# Substitutions in an antibody Fv against a NifU C-terminal domain

The starting design was an antibody Fv modelled against a bacterial NIF system FeS cluster assembly protein containing a NifU C-terminal domain.

Target sequence: MEDLRARVQEALDKVRPGLQADGGDAELVEVADGIAKIRMTGACGGCPMSTMTLKMGIERTIRATVPEITEVVAV

Starting design: VH: EVQLVQSGAEVKKPGASVKVSCKASGYTFTSRNIHWVRQAPGQGLEWIGGILILFDMAVYRRKFQGRVTMTADTSTSTVYMELSSLRSEDTAVYYCARAARSGELDVWGQGTLVTVSS VL: DVQVTQSPSSLSASVGDRVTITCRSSQSLLYINGNNYLSWYLHKPGKAPQLLIYEASNRASGVPDRFSGSGSGTDFTLTISSLQPEDFATYYCMQNYSFPPTFGQGTKVEIK

This is the structural model for those sequences.
Amino acid sequence: MEDLRARVQEALDKVRPGLQADGGDAELVEVADGIAKIRMTGACGGCPMSTMTLKMGIERTIRATVPEITEVVAV
Amino acid sequence: EVQLVQSGAEVKKPGASVKVSCKASGYTFTSRNIHWVRQAPGQGLEWIGGILILFDMAVYRRKFQGRVTMTADTSTSTVYMELSSLRSEDTAVYYCARAARSGELDVWGQGTLVTVSS
Amino acid sequence: DVQVTQSPSSLSASVGDRVTITCRSSQSLLYINGNNYLSWYLHKPGKAPQLLIYEASNRASGVPDRFSGSGSGTDFTLTISSLQPEDFATYYCMQNYSFPPTFGQGTKVEIK
């Protein structure tokens, strides 16, 4: 059985190179109770509307391969 | 040099669809979002929607929801906007624009005139 | 939706004049990080819009220093310190604090 955190990390890693290319990143903080907590850093953390849309995009990416995750939250 | 180059002018009849392309160069295509803005004759700028290319996800202004589709082709670094059920009010110049991380539109395409007439 | 309203709708001015344009937002654009999410654009007929000012007060790359932005919260100003012949255009503010982004109605600057 593959660890749920490891599967979430793998999904997040699909998009991290794109974030890093523009001076940002998203780090996985915690996976619990169907919720993945992420920390957006660098350029990704600097705008209220951009933060919301990035969270939505990361959530879509994770849930496409890890349907056990029902929500992604930014911390 | 960062550039956005759009497809040429279109003339359409009411009820038809139009698909405008926007080819990006000079930066990592997936690293920035592309927005679409239009200007109808005698009117101001109107935001239509944007595509989060990294995530293959689009968000639209409510008034266009259901009539607009934005897509991206990473192999050609090209974004498309398709607007359906065209009306004469949709006659406008359509611009694609790249968003900075703080949300301003820092690079713009040259514009595509779409004329909808009977 | 957050509304942004520009004033005046149009103005006529001479080369060398100081021009001010205001933009008022229906809600505060000031974020917890101290930045205001308002930008200014210049638009000439037949050309693409051009970013002038971002985050209320920062000039975009290549924009002459005669252009400056100021203000915070709900009230913002674009100033052209000495109007040049190439500055006749329509100017727009845009908020990008709250979805969806919205533009002001525009201010047309005409040269006398």
């Amino acid at each position: 059985m593959e660890d749920l955190r490891a599967r979430v990390q793998e999904a997040l890693d699909k998009v991290r190179p794109g974030l890093q290319a523009d001076g940002g990143d998203a780090e996985l903080v915690e996976v619990a109770d169907g919720i993945a907590k992420i920390r957006m850093t660098g350029a990704c953390g600097g705008c209220p509307m951009s933060t919301m849309t990035l969270k939505m995009g990361i959530e879509r990416t994770i849930r496409a391969t890890v349907p056990e995750i029902t929500e992604v939250v930014a911390v | 040099e960062v550039q956005l180059v759009q497809s040429g002018a279109e003339v359409k009849k009411p009820g038809a669809s139009v698909k405008v392309s926007c080819k990006a160069s000079g930066y990592t295509f997936t690293s920035r979002n592309i927005h679409w803005v239009r200007q109808a004759p005698g009117q101001g700028l109107e935001w239509i929607g944007g595509i989060l290319i990294l995530f293959d996800m689009a968000v639209y202004r409510r008034k266009f929801q259901g009539r607009v589709t934005m897509t991206a082709d990473t192999s050609t670094s090209t974004v498309y906007m398709e607007l359906s059920s065209l009306r004469s009010e949709d006659t406008a110049v359509y611009y694609c624009a790249r968003a900075a991380r703080s949300g301003e539109l820092d690079v713009w395409g040259q514009g595509t005139l779409v004329t909808v007439s009977s | 939706d957050v509304q942004v309203t520009q004033s005046p709708s149009s103005l006529s001015a001479s080369v060398g004049d100081r021009v001010t344009i205001t933009c008022r937002s229906s809600q505060s654009l000031l974020y917890i990080n101290g930045n205001n999410y308002l930008s200014w654009y210049l638009h000439k007929p037949g050309k693409a819009p051009q970013l002038l000012i971002y985050e209320a007060s920062n000039r975009a790359s290549g924009v002459p220093d005669r252009f400056s932005g100021s203000g915070s919260g709900t009230d913002f100003t674009l100033t052209i310190s000495s109007l040049q012949p190439e500055d006749f255009a329509t100017y727009y503010c845009m908020q990008n604090y709250s979805f969806p982004p919205t533009f002001g109605q525009g201010t047309k600057v005409e040269i006398k």

All structures were computed, and each reported effect came from a predicted assessment of the interface rather than a measurement. Numbering runs sequentially along each chain, not by an antibody scheme.

Heavy CDR-H2 lay against the target's helices through Leu52, Leu54, Phe55 and Met57, while heavy Arg32 and Arg101 formed salt bridges with target Asp22. Light Tyr31, Tyr37 and Tyr97 gathered around target Pro48, and light Phe99 and Pro101 met target Met49.

## Heavy Met57 to Trp, Arg101 to Glu

According to the prediction, the candidate with tryptophan in place of heavy Met57 and glutamate in place of heavy Arg101 bound worse than the starting parent sequence. Methionine had rested on target Met56, Gly57 and Arg60, and arginine had paired with target Asp22. No reliable pose emerged, so charge repulsion and crowding both remained possible causes.

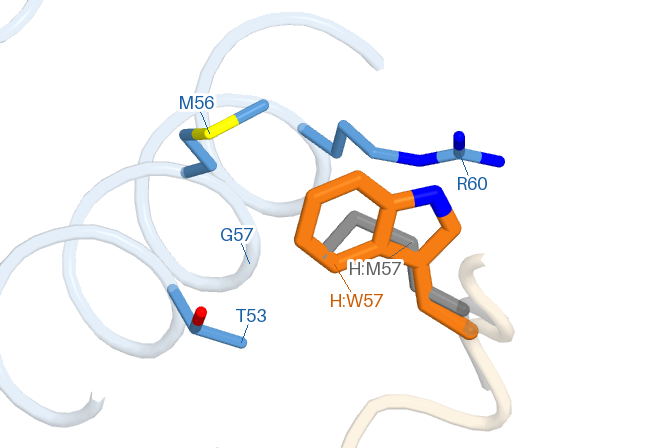
Tryptophan in place of heavy Met57 near target Met56 and Arg60, with the old side chain gray, the new one orange and target residues blue. The close-ups each come from a single predicted structure, whose polar contacts are dashed; a bond that most other predictions lack is treated as absent in the text.

## Heavy Phe55 to Tyr

Tyrosine in place of heavy Phe55 was evaluated, and the result was a far looser predicted binder than the parent sequence. Phenylalanine had nestled among target Val15, Leu54, Gly57 and Ile58. The candidate could not be placed confidently, but this nonpolar pocket probably had no room or partner for a hydroxyl.

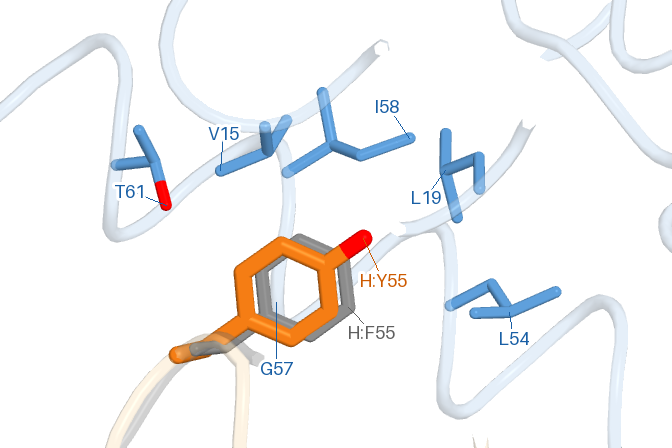
Tyrosine in place of heavy Phe55, laid onto the earlier pose among target Val15, Leu54 and Ile58.

## Heavy Leu54 to Trp, Asp56 to Glu; light Phe99 to Val

Next came tryptophan in place of heavy Leu54, glutamate in place of heavy Asp56 and valine in place of light Phe99. They hurt predicted binding badly. Leucine had touched target Val15, Gly18 and Leu19, aspartate had made a backbone hydrogen bond with target Arg60, and phenylalanine had covered target Met49 and Met52. Without a dependable model, the loss could not be traced.

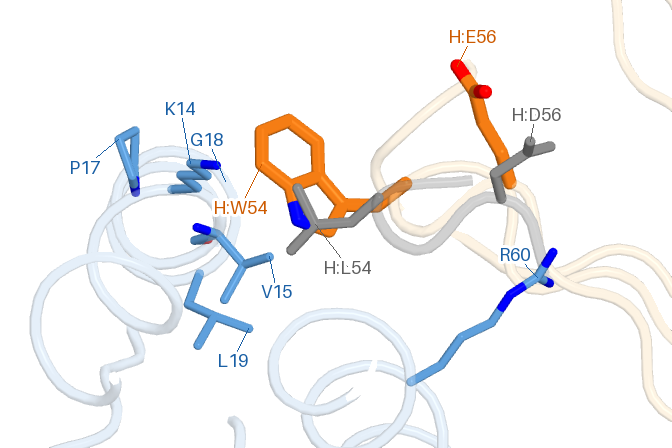
Tryptophan and glutamate in place of heavy Leu54 and Asp56, near target Gly18, Leu19 and Arg60.

## Heavy Thr28 to Trp, Arg32 to Asn, Arg101 to Tyr

With tryptophan, asparagine and tyrosine in place of heavy Thr28, Arg32 and Arg101, the target was predicted to find the Fv a looser partner. Threonine had only grazed target Ala21, whereas both arginines had paired with target Asp22. Losing those charges was a plausible cause, though the new arrangement was uncertain.

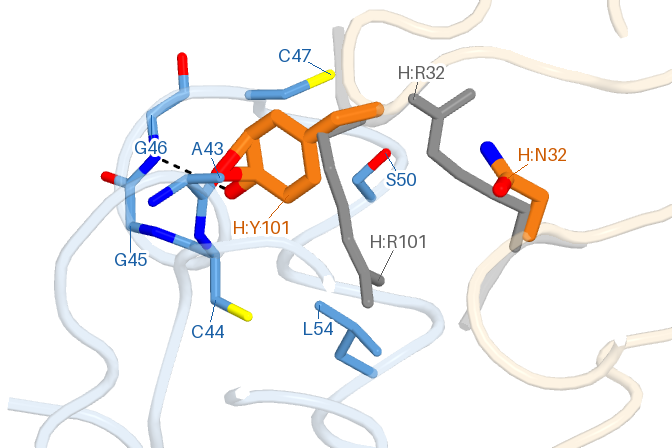
Asparagine and tyrosine in place of heavy Arg32 and Arg101, near target Ala43 and Cys47.

## Heavy Leu54 to Thr

The finding for threonine in place of heavy Leu54 was weaker predicted binding. Its pose was unresolved, but a shorter, more polar side chain would likely cover target Val15, Gly18 and Leu19 less well than leucine had.

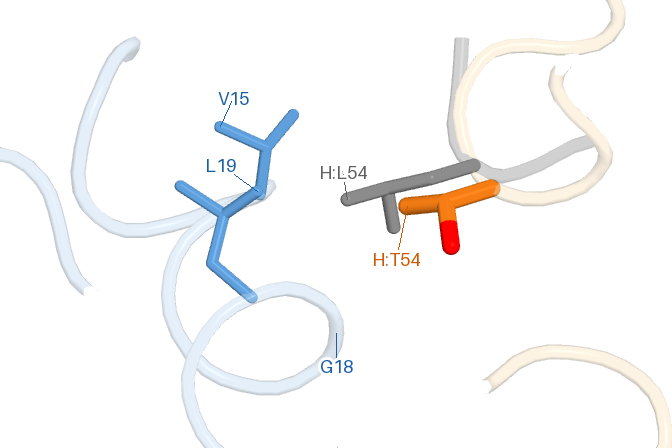
Threonine in place of heavy Leu54, beside target Val15, Gly18 and Leu19.

## Light Tyr31 to Leu

In the prediction, the candidate with leucine in place of light Tyr31 bound worse than the parent sequence. Tyrosine had lain against target Cys47 and Pro48. Aromatic faces pack well against proline, which leucine may have failed to reproduce, although its own contacts could not be established.

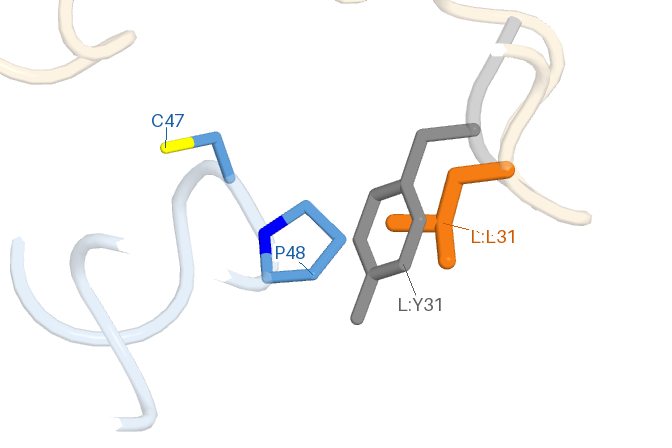
Leucine in place of light Tyr31, beside target Cys47 and Pro48.

## Heavy Arg32 to Asn, Arg101 to Lys; light Ser98 to Leu

Asparagine and lysine in place of heavy Arg32 and Arg101, evaluated with leucine in place of light Ser98, gave a much looser predicted binder. Serine had only brushed target Met49, while the arginines had held target Asp22. Lysine's charge apparently did not suffice in this combination, but no trustworthy pose showed why.

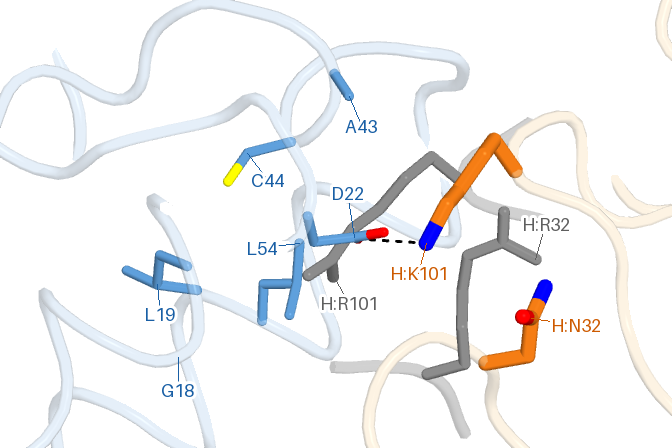
Asparagine and lysine in place of heavy Arg32 and Arg101, near target Asp22 and Ala43.

## Heavy Phe55 to Leu, Arg101 to Tyr; light Ser98 to Ile

This candidate carried leucine and tyrosine in place of heavy Phe55 and Arg101, and isoleucine in place of light Ser98. Computed binding suffered greatly. The ring beside target Ile58 and the charge facing target Asp22 disappeared together, and bulk was added near target Met49. The placement was unreliable, and any of these could have contributed.

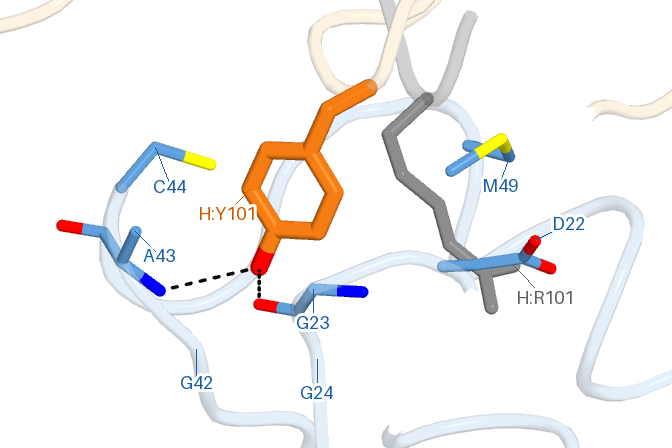
Tyrosine in place of heavy Arg101, near target Asp22 and Ala43.

## Light Tyr37 to Trp

With tryptophan in place of light Tyr37, the Fv became a looser predicted partner. Tyrosine had hydrogen-bonded to the backbone of target Gly46 and leaned on target Cys47 and Pro48. The larger ring may have fitted this loop poorly, though the model settled on no clear arrangement.

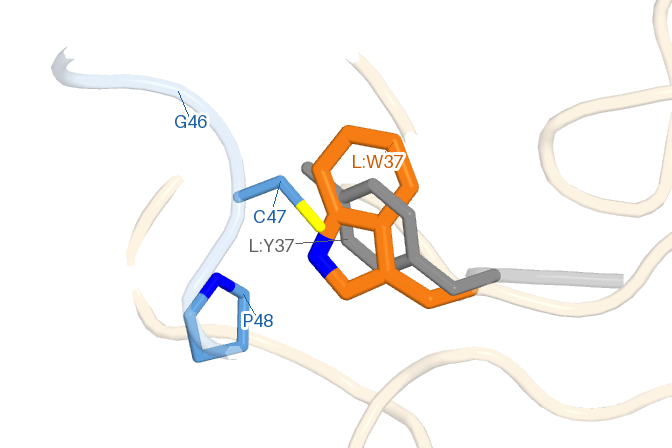
Tryptophan in place of light Tyr37, beside target Gly46, Cys47 and Pro48.

## Light Asn96 to Tyr, Phe99 to Leu

For tyrosine and leucine in place of light Asn96 and Phe99, the finding was better predicted binding. Asparagine had skimmed target Cys47 and Met49, and tyrosine skimmed only Met49. Leucine kept target Met49 but traded Met52 for Thr53, while light Pro101 lost its packing against target Met49. These contacts did not explain the gain. Both substitutions entered the parent sequence.

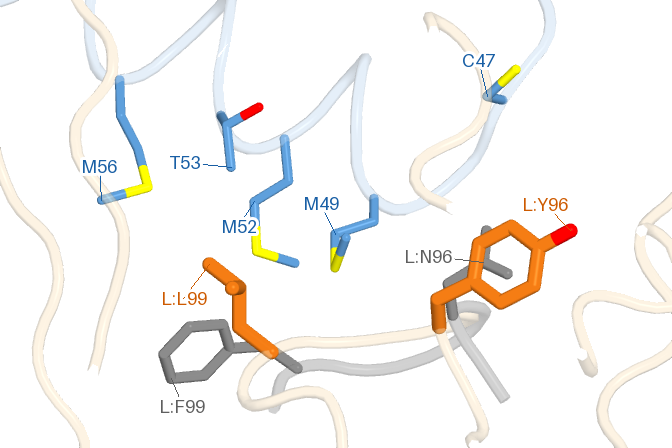
Tyrosine and leucine in place of light Asn96 and Phe99, near target Met49, Met52 and Thr53.

## Light Tyr31 to Phe, Tyr96 to Trp

As modelled, the candidate with phenylalanine and tryptophan in place of light Tyr31 and Tyr96 bound far worse than the new parent sequence. Light Tyr31 had covered target Gly46, Cys47 and Pro48, while light Tyr96 had hardly reached target Met49. With the pose in doubt, either the missing hydroxyl or the added bulk could have been responsible.

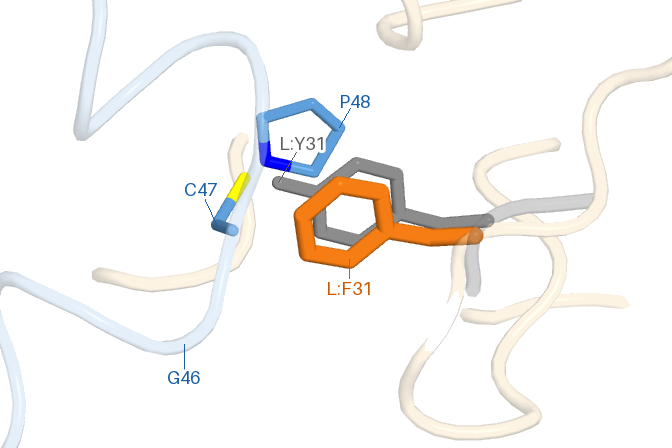
Phenylalanine in place of light Tyr31, beside target Gly46, Cys47 and Pro48.

## Heavy Met57 to Asp, Gly103 to Tyr

Evaluating aspartate and tyrosine in place of heavy Met57 and Gly103 gave a looser predicted binder. Aspartate formed a salt bridge with target Arg60 but gave up Met56 and Gly57. Where glycine had grazed target Met49, tyrosine pressed against Met49, Ser50 and Thr53, hydrogen-bonding to the last. Light Leu99 and Pro101 also gained packing.

However, heavy Leu54 left target Val15, and heavy Phe55 and Asp56 lost their backbone hydrogen bonds with target Arg60. Poorer seating of CDR-H2 seemed to outweigh the new contacts.

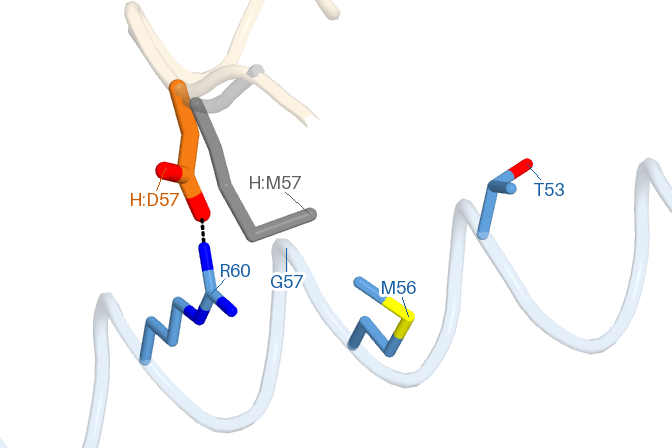
Aspartate in place of heavy Met57, near target Met56 and Arg60.

## Heavy Ile53 to Val, Met57 to Leu; light Ser98 to Thr

Next were valine and leucine in place of heavy Ile53 and Met57, with threonine in place of light Ser98. They helped predicted binding and were carried forward. Valine, like isoleucine, made no steady target contact. Leucine retained target Met56 and Arg60 but not Gly57, and threonine brushed target Met52 as well as Met49. Light Leu99 gained target Met52 and light Pro101 regained target Met49, suggesting better seating, though no single substitution could be credited.

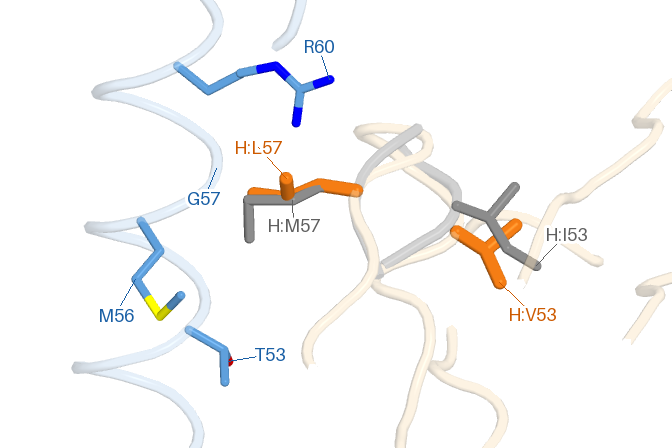
Valine and leucine in place of heavy Ile53 and Met57, with target Met56 and Arg60.

## Heavy Phe55 to Asn

Given asparagine in place of heavy Phe55, the target was expected to find the Fv a far looser partner. No convincing pose was obtained, but a small polar amide was presumably a poor match for the pocket of target Val15, Leu54, Gly57 and Ile58.

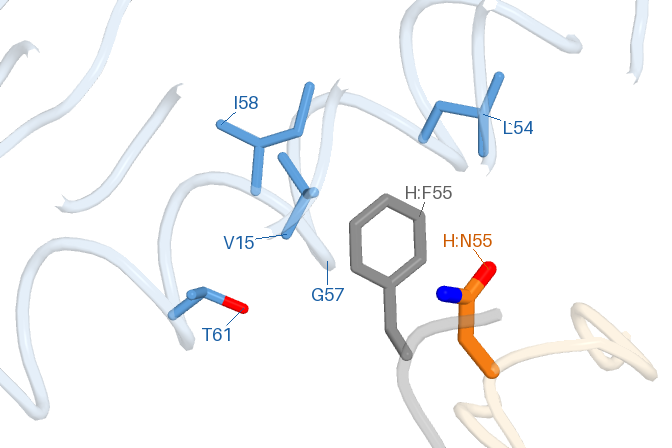
Asparagine in place of heavy Phe55, among target Val15, Leu54 and Ile58.

## Heavy Arg101 to Leu, Ser102 to Gly; light Tyr31 to Ser

Leucine and glycine in place of heavy Arg101 and Ser102, with serine in place of light Tyr31, made predicted binding much worse. Leucine still touched target Asp22 but lost the salt bridge, glycine stayed peripheral, and light Ser31 kept target Pro48 without Cys47. Light Tyr96 settled onto target Met49 as light Leu99 left target Met52. The missing charge and ring were the likeliest causes.

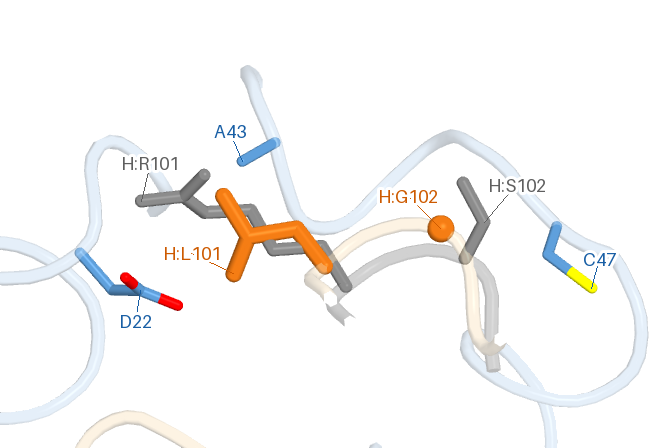
Leucine and glycine in place of heavy Arg101 and Ser102, near target Asp22, Ala43 and Cys47.

## Light Pro101 to Leu

According to the prediction, the candidate with leucine in place of light Pro101 bound better than the parent sequence, and it was kept. Proline had rested against target Met49, which leucine scarcely reached, so direct contact did not explain the gain. Removing proline's backbone constraint may have let CDR-L3 settle more favorably.

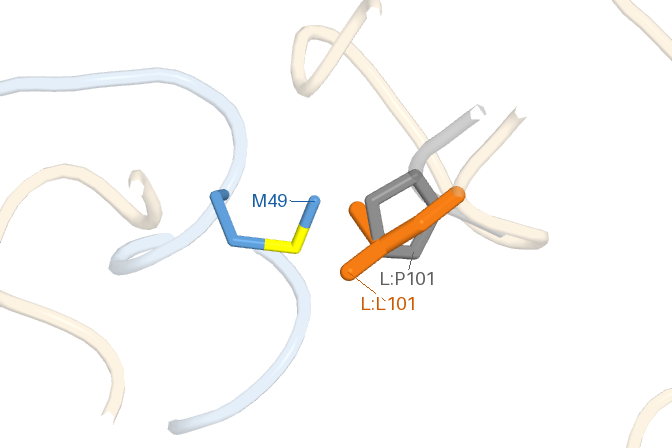
Leucine in place of light Pro101, near target Met49.

## The resulting design

The best design carried heavy Val53 and Leu57 with light Tyr96, Thr98, Leu99 and Leu101. It was predicted to bind far better than the start, through a confidently modelled interface.

Final sequence: VH: EVQLVQSGAEVKKPGASVKVSCKASGYTFTSRNIHWVRQAPGQGLEWIGGILVLFDLAVYRRKFQGRVTMTADTSTSTVYMELSSLRSEDTAVYYCARAARSGELDVWGQGTLVTVSS VL: DVQVTQSPSSLSASVGDRVTITCRSSQSLLYINGNNYLSWYLHKPGKAPQLLIYEASNRASGVPDRFSGSGSGTDFTLTISSLQPEDFATYYCMQYYTLPLTFGQGTKVEIK

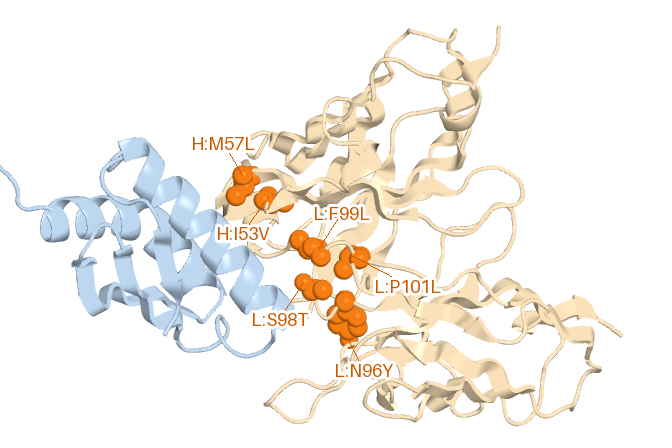
The final complex, with the target pale blue, the binder pale orange and side chains that differ from the start as orange spheres.

## What the target wants from a binder

The predictions favored phenylalanine at heavy 55 in the nonpolar pocket between the target's helices, with leucine at heavy 54 alongside. They favored tyrosines at light 31 and 37 around target Cys47 and Pro48. Arginines at heavy 32 and 101 facing target Asp22 also appeared important: every candidate replacing either fared worse, although neither was changed alone.

The predicted gains came around these anchors, in CDR-H2 and CDR-L3. Leucines at heavy 57 and light 99 suited the target's methionine-rich surface as parts of combinations, while only leucine at light 101 was shown to help by itself. The predictions argued against polar groups in the pocket, shortening heavy Leu54 to threonine, removing the charges facing target Asp22, and adding contacts at the expense of CDR-H2's fit.